Designing a minibinder against YgiN

The surface our binder covers is one continuous stretch of YgiN, a putative quinol monooxygenase from bacteria. It runs along the exposed side of a helix, through a short loop and into a strand. The binder has 74 residues and meets this stretch with its first and third helices.

Here is the target: MIFVIADIELAEGKQAAFLEAFHQLVPQVLAEDGCIEYGPAVDEETDIPVQVKNGSQIVTVMEKWESVDALKAHLAAPHMTTYREQVADLVKGTTIKVLKPA

And here is the starting binder: SALAAAMRRFIALFEQFAALIRQERPREARRVVRQLEEILRRFPKLKEKNGEALGKMKKKFEAMLERVRRRRNQ

Structure prediction before any mutation:
Amino acid sequence: MIFVIADIELAEGKQAAFLEAFHQLVPQVLAEDGCIEYGPAVDEETDIPVQVKNGSQIVTVMEKWESVDALKAHLAAPHMTTYREQVADLVKGTTIKVLKPA
Amino acid sequence: SALAAAMRRFIALFEQFAALIRQERPREARRVVRQLEEILRRFPKLKEKNGEALGKMKKKFEAMLERVRRRRNQ
């Protein structure tokens, strides 16, 4: 079991449009073999002094997969290719962290 | 539109269904999947787009039911 944190950097003012497209993708990903958790997240409003806020141009994807092989299959899936084409003008870049329980 | 509203409701319920399967809450998961099925029955365009994904998630639900059943028999 692995954790994945993806930060998706958006073009200015595109968060709502991006989330609409991303939510349509979520059922297809949740149905993949080896997908445990998959969903978008944005800043929570808190008064915690050490909180770092991403701002409105970052959407974080919180993921859990059974294995690195499941993650690799996901990245190559046809619905991911379709998604990337659909959001190409909304997304400036994507970074991921791939983590294991410690 | 009615289709757009149904799609938004379908997505929210699908996410709830996935979460309830992970939490091993079979009664609640069954209630949610019945609502998902009703939406797809009423909106054939949504069934075309999402039917395969729902079918796969229902297989995950059946696997969860089997795990719960085996634990009761131990």
């Amino acid at each position: 079991m692995i954790f994945v944190i993806a930060d998706i950097e958006l073009a200015e003012g595109k968060q709502a449009a991006f989330l609409e497209a991303f939510h349509q993708l979520v059922p297809q990903v949740l149905a993949e073999d080896g997908c445990i958790e998959y969903g978008p997240a944005v800043d929570e409003e808190t008064d915690i002094p050490v909180q770092v806020k991403n701002g409105s141009q970052i959407v974080t994807v919180m993921e859990k997969w059974e294995s690195v092989d499941a993650l690799k299959a996901h990245l190559a899936a046809p619905h991911m290719t379709t998604y990337r084409e659909q959001v190409a003008d909304l997304v400036k870049g994507t970074t991921i962290k791939v983590l294991k329980p410690a | 539109s009615a289709l757009a509203a149904a799609m938004r409701r379908f997505i929210a319920l699908f996410e709830q269904f996935a979460a309830l399967i992970r939490q091993e809450r079979p009664r609640e998961a069954r209630r949610v999947v019945r609502q998902l099925e009703e939406i797809l029955r009423r909106f054939p365009k949504l069934k075309e787009k999402n039917g395969e994904a729902l079918g796969k998630m229902k297989k995950k639900f059946e696997a969860m039911l089997e795990r719960v059943r085996r634990r009761r028999n131990q």

On the target, the helical part of the site runs from His23 to Ala31, the loop from Glu32 to Cys35, and the strand supplies Ile36 and Glu37. Every complex here is modelled, so structures and binding outcomes alike are predictions rather than measurements. We build each variant from the best design so far, which we call the working design, and compare the two.

1. The K56G+A63R variant is predicted to be a stronger binder than the starting design. Both mutations sit on the binder's third helix. Lys56 rests against target Ala31, which glycine only grazes. Ala63 has no lasting contact, whereas arginine reaches the target's loop and forms a salt bridge with Asp33. That charge pair is a plausible source of the gain, but we cannot separate the two mutations. Both go into the working design.

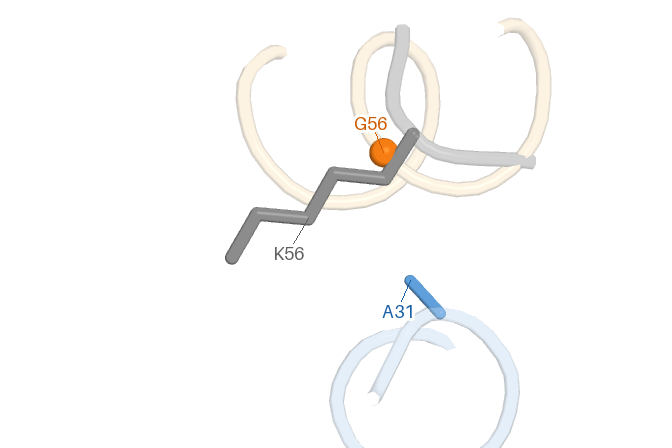
K56G beside target Ala31, with the old side chain in gray, the new residue in orange and the target in blue. These views use one predicted model apiece and draw its polar contacts as dashes; the text goes by what most predictions agree on, which may be fewer bonds.

2. For this binder, I11S is expected to hinder binding severely. Ile11, on the first helix, lies against target His23 and Pro27, and serine keeps only the histidine contact. A small polar side chain probably cannot cover the nonpolar proline ring as isoleucine does. We keep Ile11.

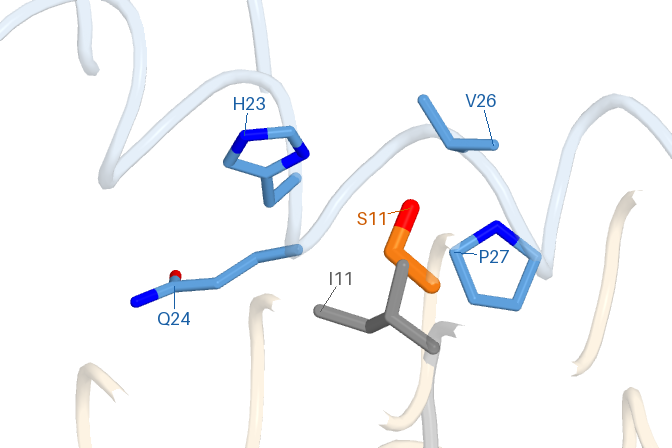
I11S with target His23, Gln24, Val26 and Pro27.

3. Versus the working design, the M57Q variant is predicted to be about an equally good binder. Met57, on the third helix, presses against target Leu30 and Ala31, while glutamine just brushes them. Snug contact here seems dispensable, at least with a neutral, flexible replacement of similar size. With nothing gained, methionine stays.

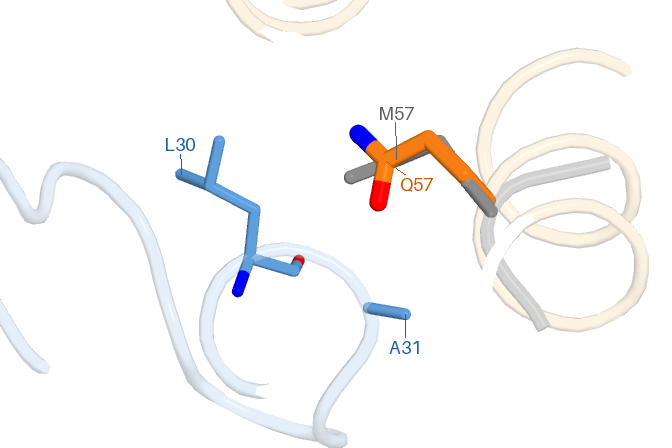
M57Q next to target Leu30 and Ala31.

4. Introducing F10I+M57E greatly decreases the binder's computed affinity. In the working design, Phe10 on the first helix contacts target Pro27, and Met57 contacts target Leu30 and Ala31. The variant cannot be placed reliably on the target, so we have no new contacts to read. Losing an aromatic ring could hurt, as could putting a charge beside nonpolar residues, and we adopt neither mutation.

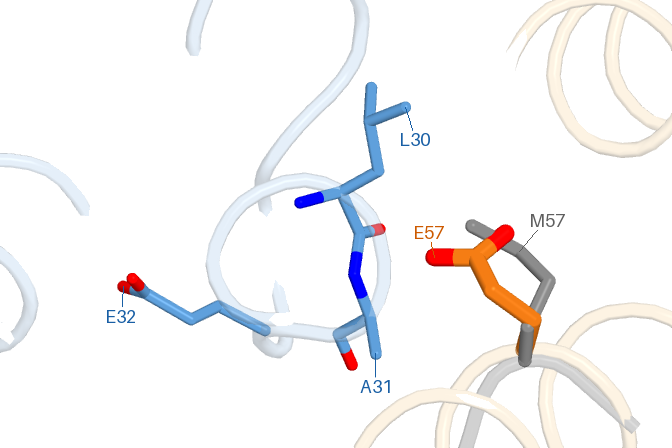
M57E laid onto the earlier design's pose, with target Leu30, Ala31 and Glu32.

5. The E15K variant is modelled as a weaker binder than the working design. Both glutamate and lysine lean on target Val26 from the first helix. The difference appears farther along that helix, where Arg22 loses its hydrogen bond to the backbone of target Ile36. Perhaps reversing the charge at position 15 unsettles the arginine. We set this variant aside.

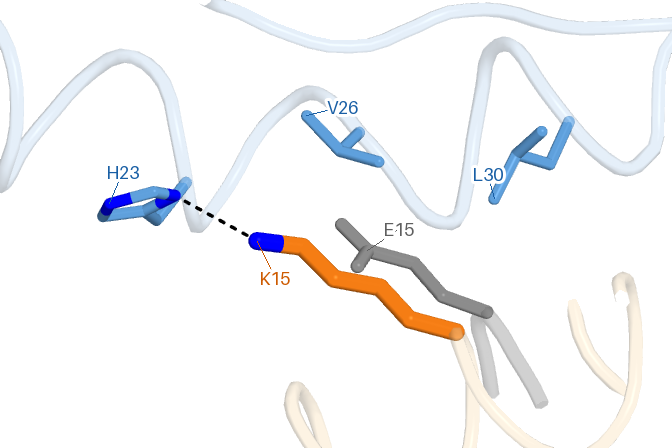
E15K with target His23, Val26 and Leu30.

6. A53F, by prediction, hinders binding badly. Ala53, on the third helix, fits against target Pro27 and Gln28. Phenylalanine keeps Gln28 but trades Pro27 for Ala31. Meanwhile, binder Lys49 loses a hydrogen bond to target Gln24, and binder Lys60 comes away from Ala31. Losses on both sides suggest that the large ring wedges the helix out of position, so we retain alanine.

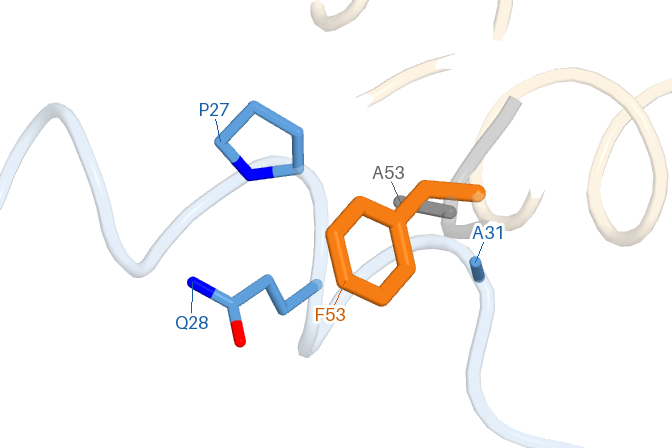
A53F among target Pro27, Gln28 and Ala31.

7. Against the working design, the F14D variant is expected to be much the weaker binder. Phe14 extends from the first helix onto target Pro27 and Leu30, which form a nonpolar patch across a helical turn. With aspartate, no dependable arrangement of the complex emerges. The likely cost is twofold: the ring is gone, and a charge now faces a surface with nothing to pair it with. Phenylalanine stays.

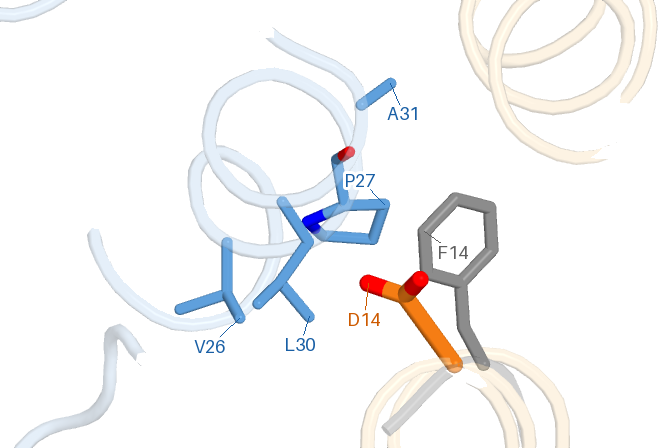
F14D laid onto the earlier design's pose, near target Val26, Pro27, Leu30 and Ala31.

8. Putting F14R into the binder sharply lowers its predicted affinity. Again the phenylalanine's contacts with target Pro27 and Leu30 give way to a complex too uncertain to interpret. Arginine is much longer than aspartate and opposite in charge, so the pair of results suggests that this patch accepts neither sign of charge in place of the ring. The working design is unchanged.

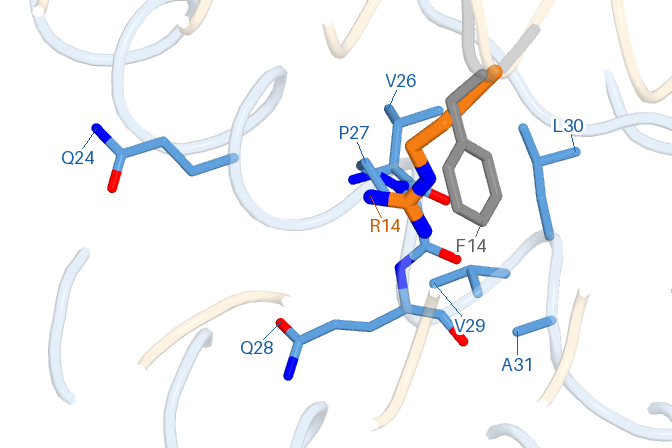
F14R laid onto the earlier design's pose, with target residues including Pro27, Leu30 and Ala31.

9. The G56P+K60M variant is computed to be a far weaker binder than the working design. Gly56 only skims target Ala31, but Lys60 lies against it and hydrogen-bonds to the target backbone at Leu30, Glu32 and Cys35. The variant has no trustworthy placement. Methionine cannot donate those bonds, and proline tends to disrupt a helix, so either could be responsible. We take neither.

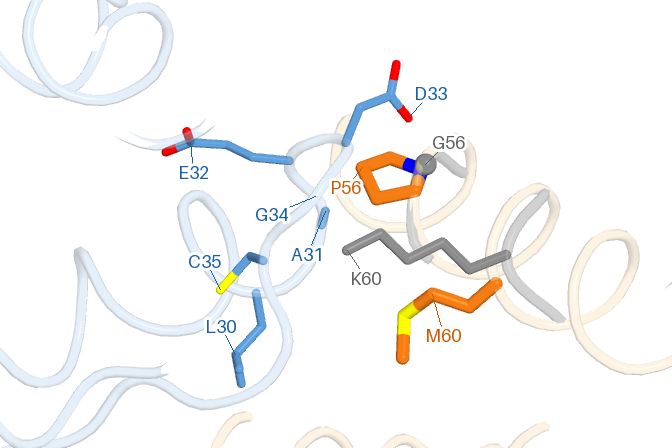
G56P+K60M laid onto the earlier design's pose, beside target Leu30 through Cys35.

10. For this binder, E15V is predicted to help binding. Glutamate rests on target Val26, while valine makes only glancing contact with Val26 and Leu30, so the contacts do not explain the gain. Since lysine fares worse here, one reading is that this nonpolar edge prefers an uncharged neighbour. Val15 joins the working design.

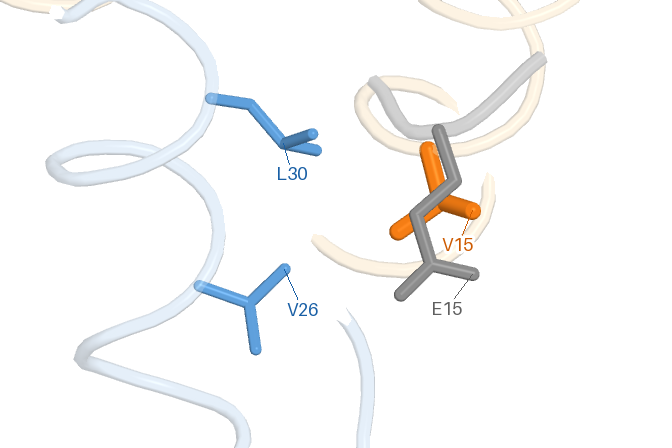
E15V beside target Val26 and Leu30.

11. Compared with the working design, the L65K variant is expected to bind about equally well. Position 65 is on the third helix, and neither leucine nor lysine keeps up any contact with the target. That is probably why so different a side chain matters so little. We stay with leucine.

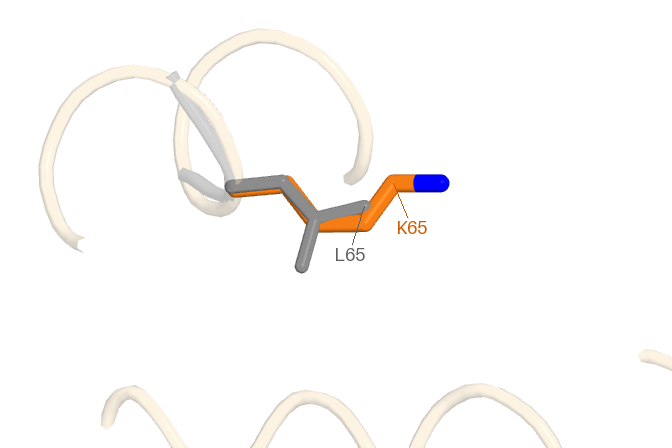
L65K on the binder, with no target residue close enough to be drawn.

12. Introducing N50Y increases the binder's modelled affinity. Asn50, on the third helix, hardly reaches target Pro27. Tyrosine lies against Pro27 and Gln28 and hydrogen-bonds to the backbone of target Gln24. Elsewhere, binder Ile11 settles back onto Pro27, while binder Lys49 loses its hydrogen bond to Gln24. Tyrosine seems to suit this spot by offering both a broad ring for packing and a hydroxyl for bonding. We carry it forward.

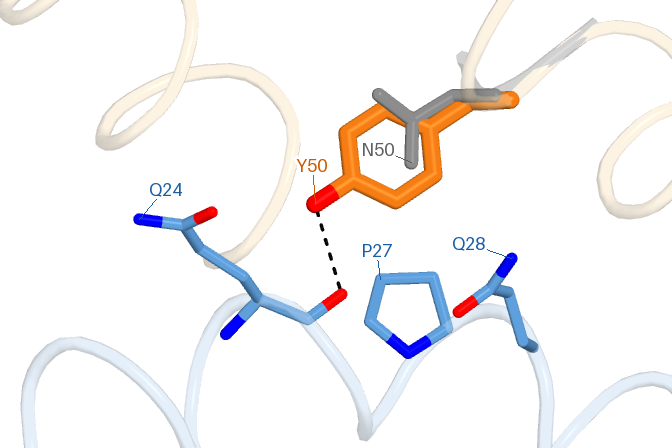
N50Y with target Gln24, Pro27 and Gln28.

13. The F14M+K60V variant is predicted to be a much weaker binder than the working design. Methionine at binder position 14 still meets target Pro27 but loses Leu30. Valine at position 60 makes no sustained contact, giving up lysine's packing on target Ala31 and its backbone bonds to Leu30, Glu32 and Cys35. Both helices lose contacts together, so we cannot divide the cost between them. Both mutations are dropped.

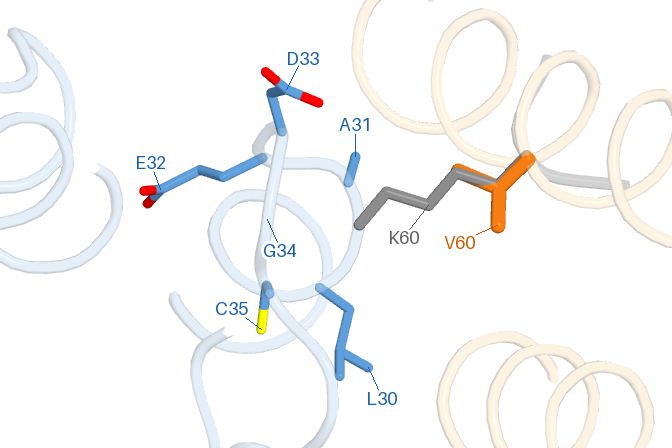
K60V opposite target Leu30 through Cys35.

14. K49R is essentially neutral for computed binding. Lys49, on the third helix, now just grazes target Gln24 and Gln28, whereas arginine sits against Gln24 and hydrogen-bonds to it. The added contact brings no evident benefit, perhaps because an exposed hydrogen bond largely replaces one to water. Lysine remains.

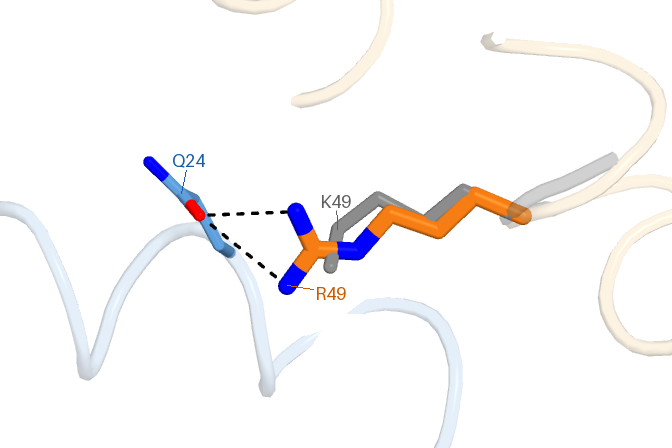
K49R next to target Gln24.

15. Versus the working design, the F14W variant is predicted to be the weaker binder. Tryptophan keeps phenylalanine's contacts with target Pro27 and Leu30 and adds a hydrogen bond to the Pro27 backbone, so the contacts alone do not account for the loss. The larger ring may fit less comfortably. The setback is milder than with either charged residue, but we keep Phe14.

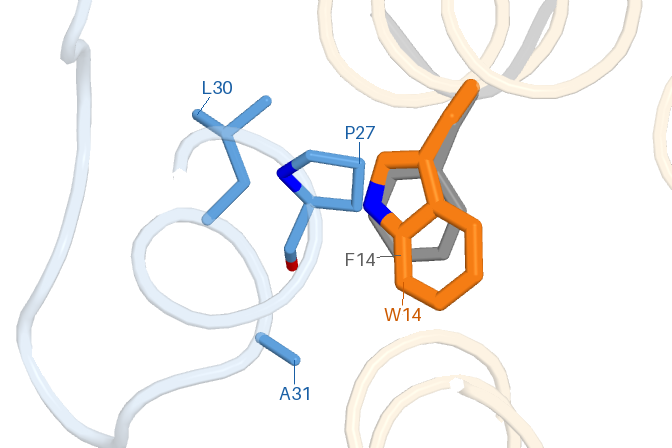
F14W with target Pro27, Leu30 and Ala31.

16. Bringing M57W into the binder greatly reduces its expected affinity. Met57 lies on target Leu30 in the working design, and with tryptophan there is no convincing model of the complex. Because glutamine is tolerated here, the trouble is more likely the bulk of a rigid double ring than the loss of methionine. We leave position 57 as it is.

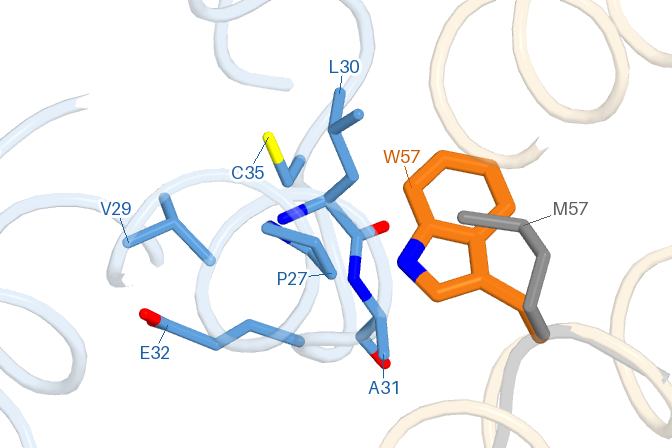
M57W laid onto the earlier design's pose, with target residues including Leu30, Ala31 and Glu32.

17. For this binder, K60L hinders predicted binding. Leucine finds no stable contact, so the packing on target Ala31 goes, along with the backbone hydrogen bonds to Leu30, Glu32 and Cys35. Here we see position 60 changed alone. Backbone carbonyls are often left available where a helix ends, and lysine's charged tip probably satisfies them as a hydrocarbon cannot. Lys60 stays.

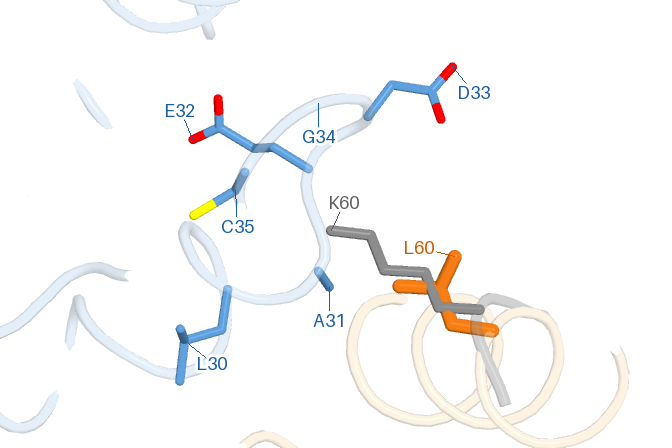
K60L beside target Leu30 through Cys35.

18. The A18L variant is modelled as a far weaker binder than the working design. Ala18, on the first helix, touches target Leu30, and so does leucine. Binder Lys49 even gains a backbone hydrogen bond with target Gln28. These contacts leave the large drop unexplained, though leucine may crowd a gap that alanine already fills. We keep the alanine.

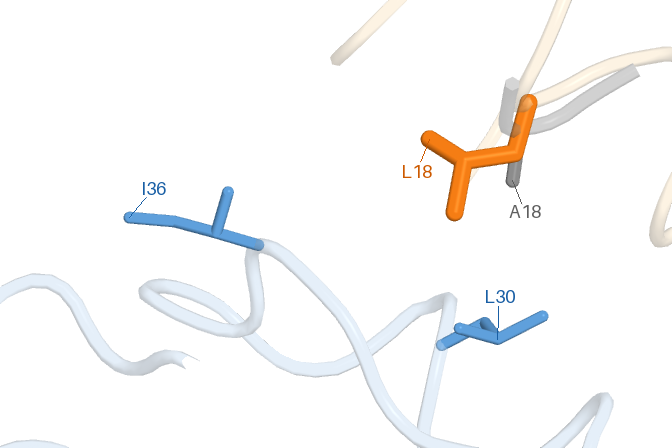
A18L with target Leu30 and Ile36.

19. Set against the working design, the E52P+M57Q variant is predicted to be about as good a binder. Position 52, on the third helix, has no regular target contact as either glutamate or proline. Gln57 replaces methionine's packing on target Leu30 with a light touch on Leu30 and Ala31, much as it does alone. Proline might be expected to strain the helix, but the pair shows no clear cost. Neither mutation is carried forward.

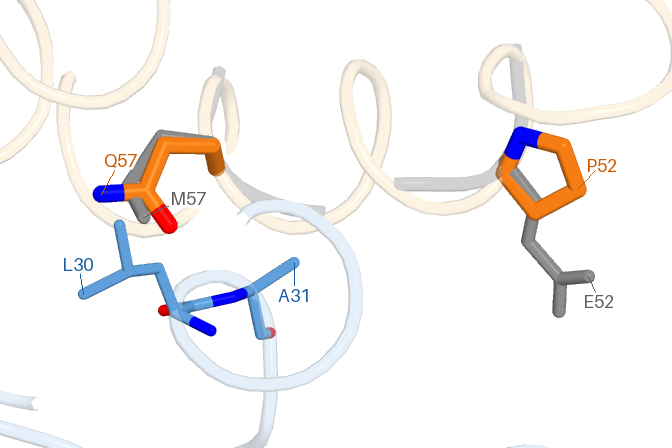
E52P+M57Q with target Leu30 and Ala31.

Our best design overall is therefore E15V+N50Y+K56G+A63R. It is predicted to bind far better than the starting design, and its interface is modelled with confidence.

Here is its sequence: SALAAAMRRFIALFVQFAALIRQERPREARRVVRQLEEILRRFPKLKEKYGEALGGMKKKFERMLERVRRRRNQ

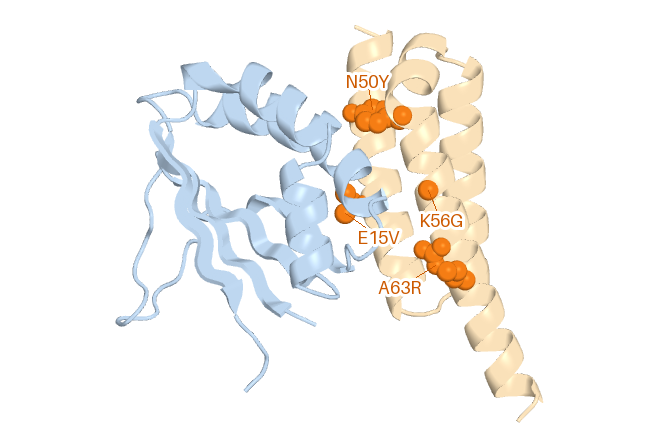
The whole final complex, with the target in pale blue, the binder in pale orange and the side chains that differ from the start as orange spheres.

So what does this target want from a binder? The predictions favor well-fitted nonpolar cover over target Pro27 and Leu30. Phenylalanine at binder position 14 spans both and does better than every replacement tried, while isoleucine at 11 extends the cover toward target His23 and Gln24, with Met7 alongside. From the third helix, tyrosine at 50 adds a ring against target Pro27 and Gln28 and a hydrogen bond to the backbone. Binder positions 18 and 53 do better as small alanines, and 57 accepts a flexible, uncharged chain such as methionine or glutamine.

Toward the target's loop and strand, the predictions favor long, positively charged hydrogen-bond donors. Binder Lys60 engages the backbone where the target helix ends. Binder Arg22, never varied here, bonds to the backbone of target Ile36 and pairs with Glu37. Arg63 with Gly56 is also favored, although the salt bridge to target Asp33 is not among the final model's main contacts, and valine is preferred at 15 despite touching little.

The changes to avoid, on these predictions, are a charge or a larger ring at binder position 14, serine at 11, lysine at 15, added bulk at 18, 53 or 57, and a nonpolar residue at 60. And we should judge an extra hydrogen bond by the fit around it, since one appears in variants predicted to bind better, the same and worse.